Interviewer: The target is a GYD domain-containing protein from Rhodospirillales, or possibly one domain of it: MRYILLGKLDPEWAGRQRERVSAAREKAKELGIEIQAVYYTHGPYDFIALISASDPYVVEAFALWYLKKKFGRIEASPALDESAMADAVDRI

The starting minibinder is: SSAPERRLESLRRDLFIFLRILLGDDDDDDGGDPLSDEELDRLARAADRAEIHRILAERGEDSPRFLRTVDRLLAAIRRAEREVAAARAAQ

This is the structural model for those sequences.
């Protein structure tokens, strides 16, 4: 299943991007989360990530770990592509 | 194993993962003595809310977000336990 992560970075980590990204990718691998894309943005969020994971509790664990490490905050949302959304609508 | 039993074990593993993040050696901060994987597994399998909340509070890991997530998992585990019990009683 795919998720969109919306992240805000703690200012303390703004100059330590390589270290933060390396730690986060290692943790995601440990949890069985595949990171498909990461985009850095200007606006209400600092980054957007596309990920896949086997269940929503693993995604929540990653978000809590991120917060505990003081890297920032992550909001996670399940993401349906166009065909998955069409299938869901047809079952109503 | 049955579908309800597999679901229960999956949820217990998820709870173990959460507790390991909050209480285990997975974190190199100043959070006190980390619990061993054996202790974390016991907590996850017992799934006792009062015990888990007490330990999180003692270790300063009881933020409302952490407790809310743990409580969601505990509720799911209780539902899965009831499903297992119902399936066994129907035999």
């Amino acid at each position: 299943m795919r998720y969109i992560l919306l992240g805000k970075l703690d200012p303390e980590w703004a100059g330590r991007q390589r270290e933060r990204v390396s730690a986060a990718r290692e943790k995601a691998k440990e949890l069985g989360i595949e990171i498909q894309a990461v985009y850095y943005t200007h606006g209400p969020y600092d980054f957007i990530a596309l990920i896949s994971a086997s269940d929503p509790y693993v995604v929540e664990a990653f978000a809590l770990w991120y917060l505990k490490k003081k890297f920032g905050r992550i909001e996670a949302s399940p993401a349906l592509d166009e065909s998955a959304m069409a299938d869901a609508v047809d079952r109503i | 194993s049955s579908a309800p039993e597999r679901r229960l074990e999956s949820l217990r593993r998820d709870l173990f993962i959460f507790l390991r993040i909050l209480l285990g050696d997975d974190d190199d901060d100043d959070g006190g003595d980390p619990l061993s994987d054996e202790e974390l597994d016991r907590l996850a399998r017992a799934a006792d809310r009062a015990e888990i909340h007490r330990i999180l509070a003692e270790r300063g890991e009881d933020s409302p977000r952490f407790l809310r997530t743990v409580d969601r998992l505990l509720a799911a585990i209780r539902r899965a336990e009831r499903e297992v019990a119902a399936a066994r009683a129907a035999q």

Designer: All the structures are computed, and each mutation's effect is inferred from them rather than measured.

Interviewer: What happens with D26F/A76F?

Designer: The pair is predicted to weaken binding greatly, so the starting design remains the parent. Binder Asp26, in a loop, forms a salt bridge with target Lys27, while Ala76 in helix 4 only grazes target Tyr57. The candidate has no reliable bound arrangement. Losing the charge pair or crowding Tyr57 could be responsible, but the mutations cannot be separated.

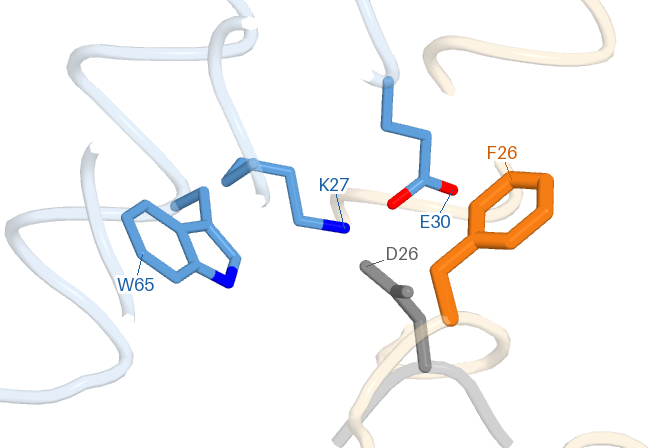
Binder mutation D26F near target Lys27, Glu30 and Trp65, with the old side chain gray, the new one orange and target residues blue. These views use one predicted model apiece and draw its polar contacts as dashes; a bond that most other predictions lack is treated as absent in the text.

Interviewer: And R12Q/D27G?

Designer: This candidate is predicted to strengthen binding and becomes the parent. Position 12, in helix 1, makes no consistent target contact with either side chain. Loop residue Asp27 makes none either, but Gly27 brushes target Lys68 and Lys69. Binder Ile21 also gains packing against Lys68, and binder Asp30 pairs with target Lys70. Glycine's flexibility may let the loop settle, though neither mutation can take the credit alone.

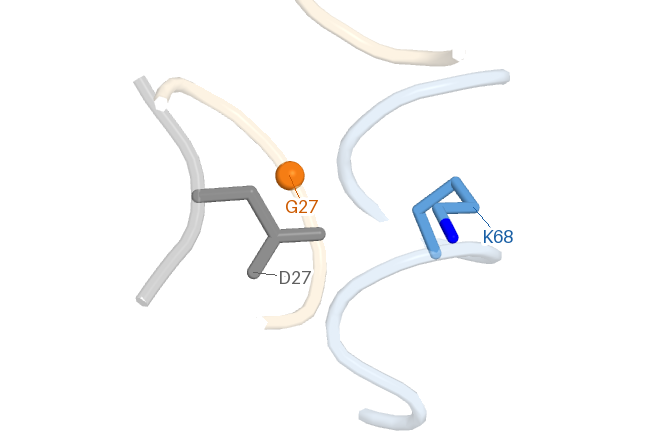
Binder mutation D27G beside target Lys68.

Interviewer: What does F66Y do?

Designer: Binding is predicted to weaken, so the parent stays. Binder Phe66, in helix 4, lies against target Leu64, Leu67 and Lys68, whereas tyrosine keeps only Leu64. The added hydroxyl probably fits poorly among the leucines and the lysine's carbon chain, shifting the ring.

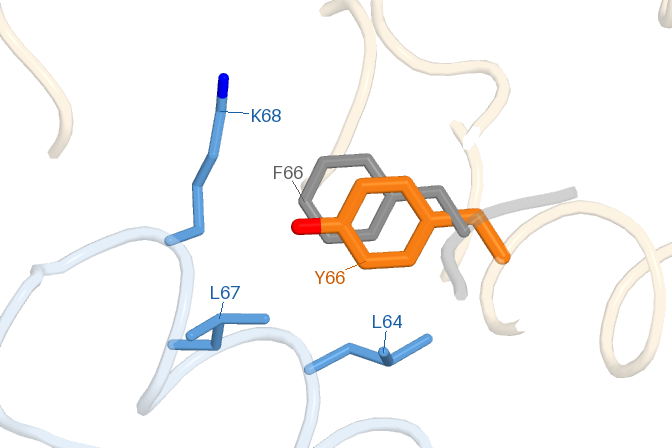
Binder mutation F66Y with target Leu64, Leu67 and Lys68.

Interviewer: How does I21V fare?

Designer: It is predicted to weaken binding sharply and is dropped. From helix 1, binder Ile21 reaches target Ala61, Leu64, Trp65 and Lys68. Valine, a carbon smaller, retains only Leu64 and Trp65. Binder Phe66 also loses target Lys68, and the salt bridge from binder Asp30 to target Lys70 disappears. That suggests a snug hydrophobic site whose filling supports neighbouring contacts.

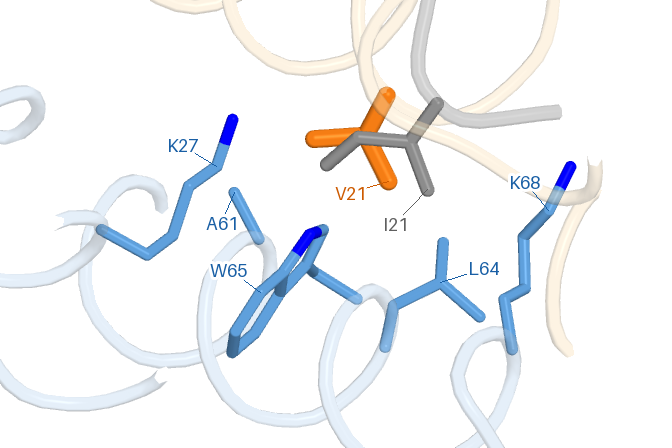
Binder mutation I21V among target Lys27, Ala61, Leu64, Trp65 and Lys68.

Interviewer: What about L22F, next door?

Designer: The prediction is much weaker binding, and the parent is kept. Phenylalanine touches target Leu64 and Lys68, just as leucine does. However, binder Ile21 and Phe66 both lose Lys68, and binder Asp30 loses target Lys70. The rigid ring may keep its own contacts at its neighbours' expense.

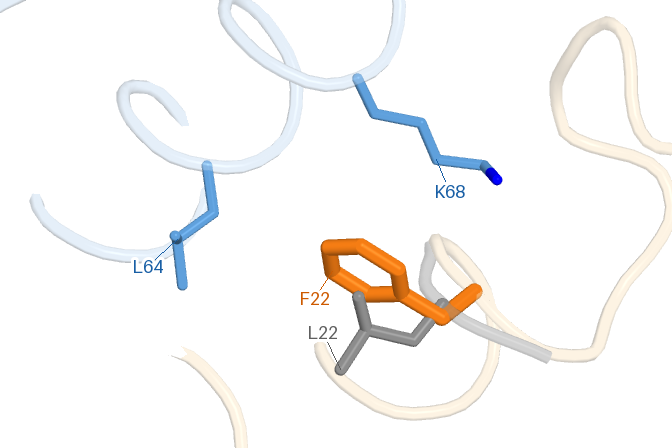
Binder mutation L22F next to target Leu64 and Lys68.

Interviewer: And L22W/D28E?

Designer: Together they are predicted to weaken binding, so neither is kept. Binder Trp22 adds target Leu67 to leucine's contacts, plus a backbone hydrogen bond to Lys68. In the loop, Asp28's salt bridge with target Lys70 gives way to Glu28 resting on Lys68. Binder Arg65 gains a salt bridge with target Glu60, but binder Ile17 loses target Leu31, and binder Ile21 and Phe66 lose Lys68. The new contacts apparently fail to repay the lost ones, and either mutation could be responsible.

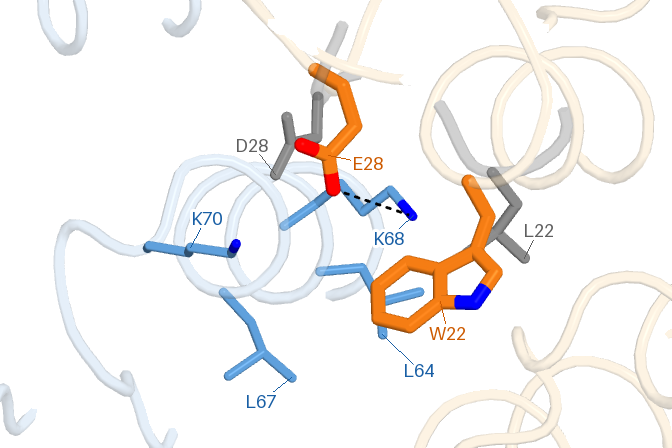
Binder mutations L22W/D28E with target Leu64, Leu67, Lys68 and Lys70.

Interviewer: What comes of F18E?

Designer: A large loss of binding is predicted, leaving the parent in place. Binder Phe18, in helix 1, covers target Glu60, Ala61 and Leu64. With glutamate, no dependable complex emerges. It probably suffers both from removing a broad hydrophobic surface and from putting a negative charge beside Glu60.

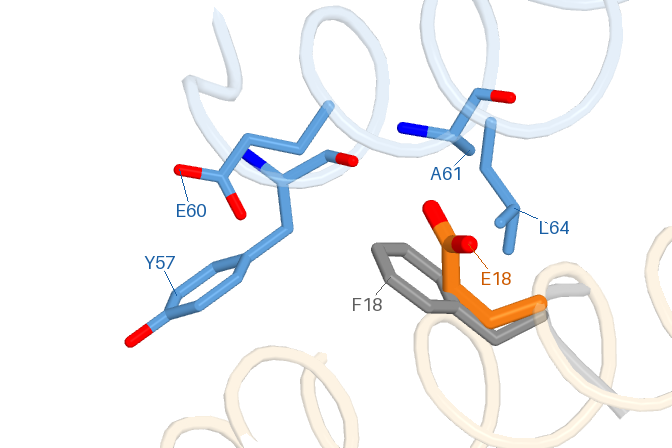
Binder mutation F18E, overlaid on the parent's pose, with target Tyr57, Glu60, Ala61 and Leu64.

Interviewer: How about L11Y?

Designer: It is predicted to weaken binding to the target and is set aside. Position 11, in helix 1, leans on target Tyr57 as either leucine or tyrosine, so the ring finds no new partner. Farther away, binder Phe66 loses target Lys68. The local contacts do not explain the decline.

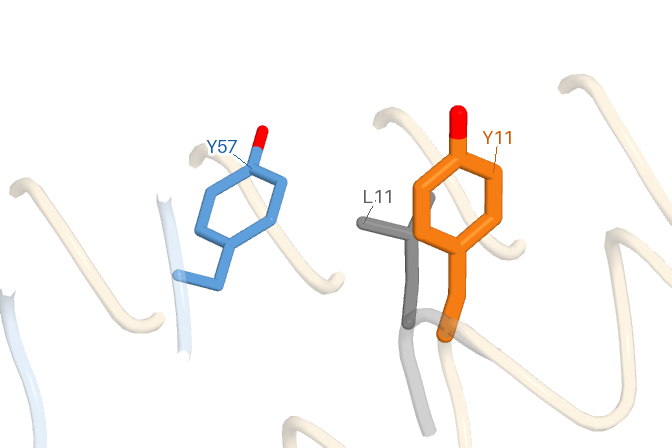
Binder mutation L11Y beside target Tyr57.

Interviewer: What is the result of I21W/F66E?

Designer: Predicted binding falls steeply, and the parent stands. Binder Ile21 and Phe66 both press on target Leu64 and Lys68 in the parent, but the candidate's placement is uncertain. Tryptophan may overfill one site while glutamate strips hydrophobic packing from the other; this pair cannot show how much each matters.

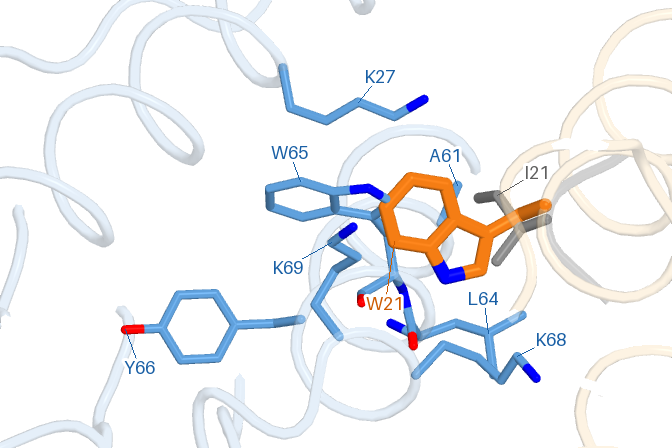
Binder mutation I21W, overlaid on the parent's pose, with target Lys27, Ala61, Leu64, Trp65, Tyr66, Lys68 and Lys69.

Interviewer: What does D26E bring?

Designer: Weaker binding is predicted, so aspartate stays. Either acid at this loop position pairs with target Lys27 while sitting near the like-charged target Glu30. With glutamate, though, binder Ile21 loses target Lys68 and binder Asp30 loses target Lys70. Perhaps accommodating the longer side chain moves the loop.

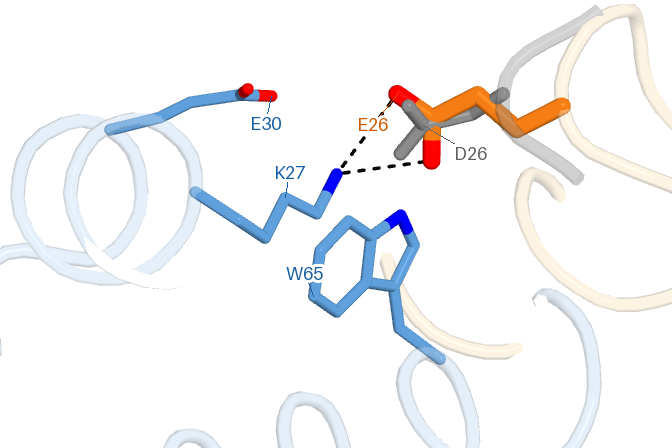
Binder mutation D26E near target Lys27, Glu30 and Trp65.

Interviewer: And L22D?

Designer: That is predicted to weaken binding severely and is discarded. Binder Leu22 rests on target Leu64 and Lys68, while the aspartate candidate cannot be placed with confidence. A nearby lysine might seem to invite an acid, but this position probably needs nonpolar contact with the lysine's chain and with Leu64.

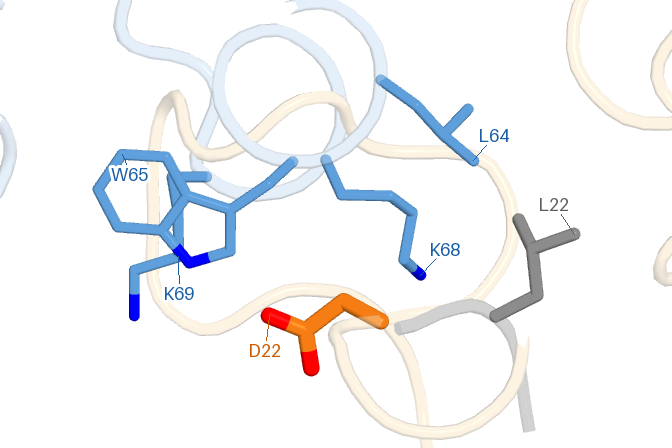
Binder mutation L22D, overlaid on the parent's pose, with target Leu64, Trp65, Lys68 and Lys69.

Interviewer: What happens with D14N?

Designer: The mutation is predicted to strengthen binding, making this the new parent. Binder Asp14, in helix 1, packs against target Tyr57 but lies close to Asp55, another negative charge, in a target loop. Asparagine keeps the packing and hydrogen bonds to Asp55. A neutral amide of similar size likely turns repulsion into attraction without disturbing the fit.

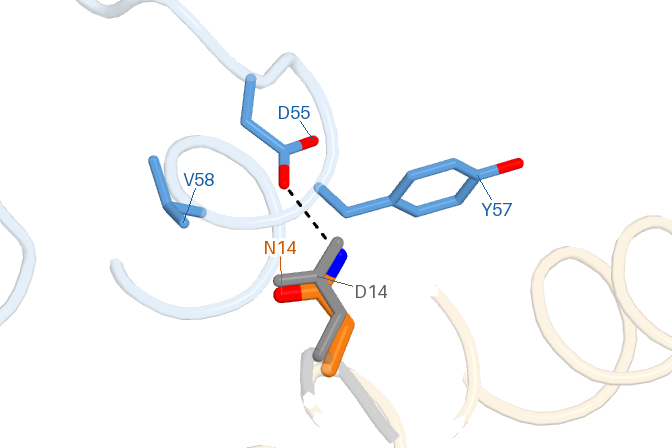
Binder mutation D14N with target Asp55, Tyr57 and Val58.

Interviewer: And T69A?

Designer: Stronger binding is predicted, and the candidate takes over as parent. In helix 4, binder Thr69 touches target Leu64, while alanine touches both Leu64 and Glu60. The salt bridge to Glu60 passes from binder Arg72 to binder Arg65. Alanine is smaller and favors helices, so it may let this helix sit closer.

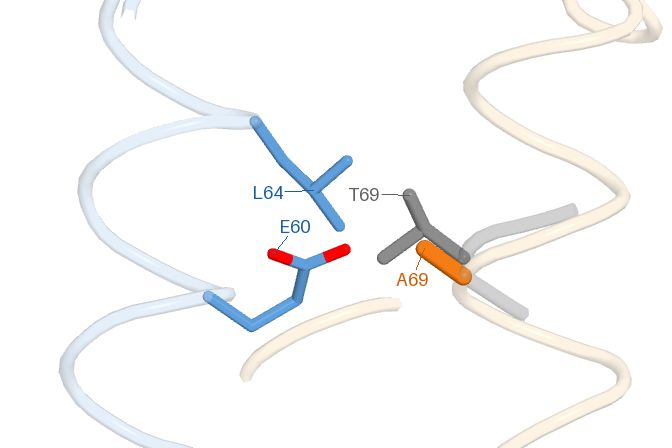
Binder mutation T69A beside target Glu60 and Leu64.

Interviewer: What about F18Y/E61D?

Designer: Predicted binding is essentially unchanged, so the parent stays. Binder Tyr18 keeps the packing on target Glu60, Ala61 and Leu64, but trades packing on Tyr57 for a hydrogen bond to its backbone. In a binder loop, Asp61 preserves Glu61's salt bridge with target Lys68 but loses the packing against it. Binder Leu22 gains a backbone hydrogen bond to Lys68. Both mutations may be neutral, or their effects may cancel.

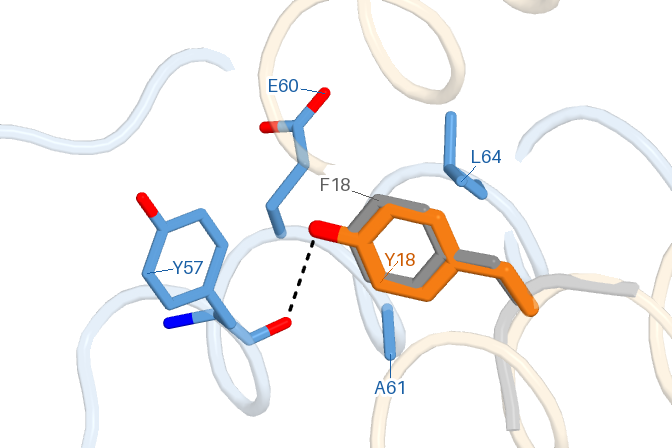
Binder mutation F18Y with target Tyr57, Glu60, Ala61 and Leu64.

Interviewer: What does I21W do by itself?

Designer: It is predicted to weaken binding drastically and is not kept. Isoleucine's fit against target Ala61, Leu64, Trp65 and Lys68 gives way to no convincing complex, even with binder Phe66 intact. Since valine also fares poorly, the site seems to have narrow size limits.

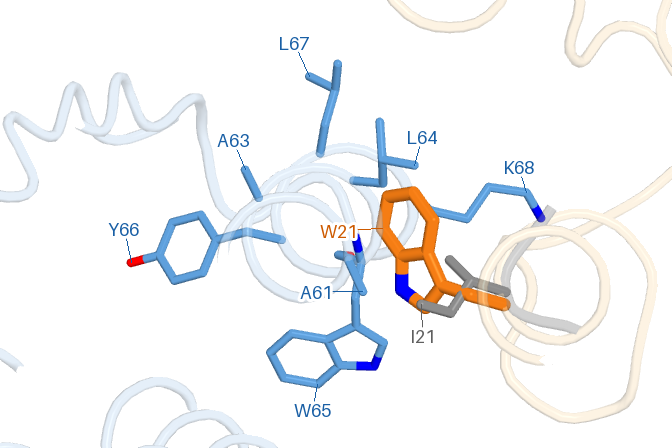
Binder mutation I21W, overlaid on the parent's pose, with target Ala61, Ala63, Leu64, Trp65, Tyr66, Leu67 and Lys68.

Interviewer: And L11Y on the current parent?

Designer: This time predicted binding is about the same, and leucine stays. Either side chain contacts target Tyr57. The earlier penalty does not recur with D14N and T69A present, so the effect seems to depend on the surrounding sequence, though tyrosine helps in neither setting.

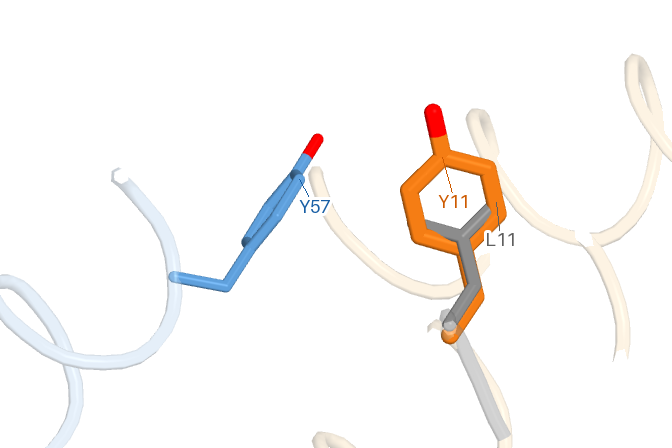
Binder mutation L11Y against target Tyr57.

Interviewer: Which design is best overall?

Designer: The one carrying R12Q/D14N/D27G/T69A. It is predicted to bind far more strongly than the starting design, with a confidently modelled interface.

Its sequence is: SSAPERRLESLQRNLFIFLRILLGDDGDDDGGDPLSDEELDRLARAADRAEIHRILAERGEDSPRFLRAVDRLLAAIRRAEREVAAARAAQ

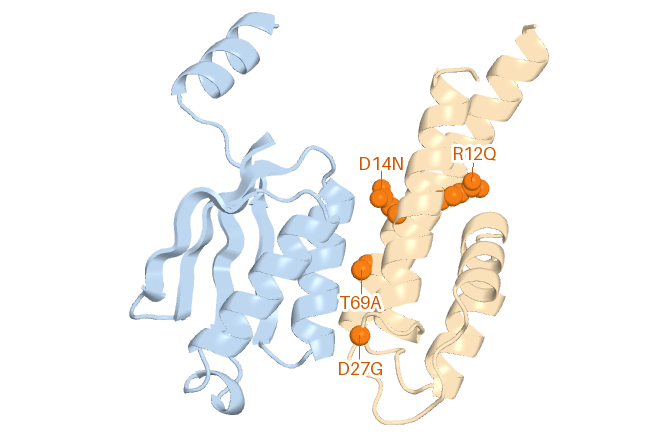
The final complex, with the target pale blue, the binder pale orange and side chains that differ from the start as orange spheres.

Interviewer: What does this target want from a binder?

Designer: The predictions favor closely fitted hydrophobic packing along the target helix running through Tyr57, Ala61, Leu64 and Lys68. On the binder, that means an aromatic ring at 18, isoleucine at 21, leucine at 22, phenylalanine at 66 and a small alanine at 69, with Leu11 and Leu73 against target Tyr57.

Around that core, they favor neutral Asn14 facing target Asp55, and salt bridges from binder Asp26, Glu61 and Arg65 to target Lys27, Lys68 and Glu60, respectively. Binder Gln12 and Gly27 are favored as a pair.

They argue against acids at binder positions 14, 18 and 22, shrinking or enlarging Ile21, rings at 22, a hydroxyl on Phe66 and lengthening Asp26. Even a conservative mutation can keep its own contacts while costing those of its neighbours.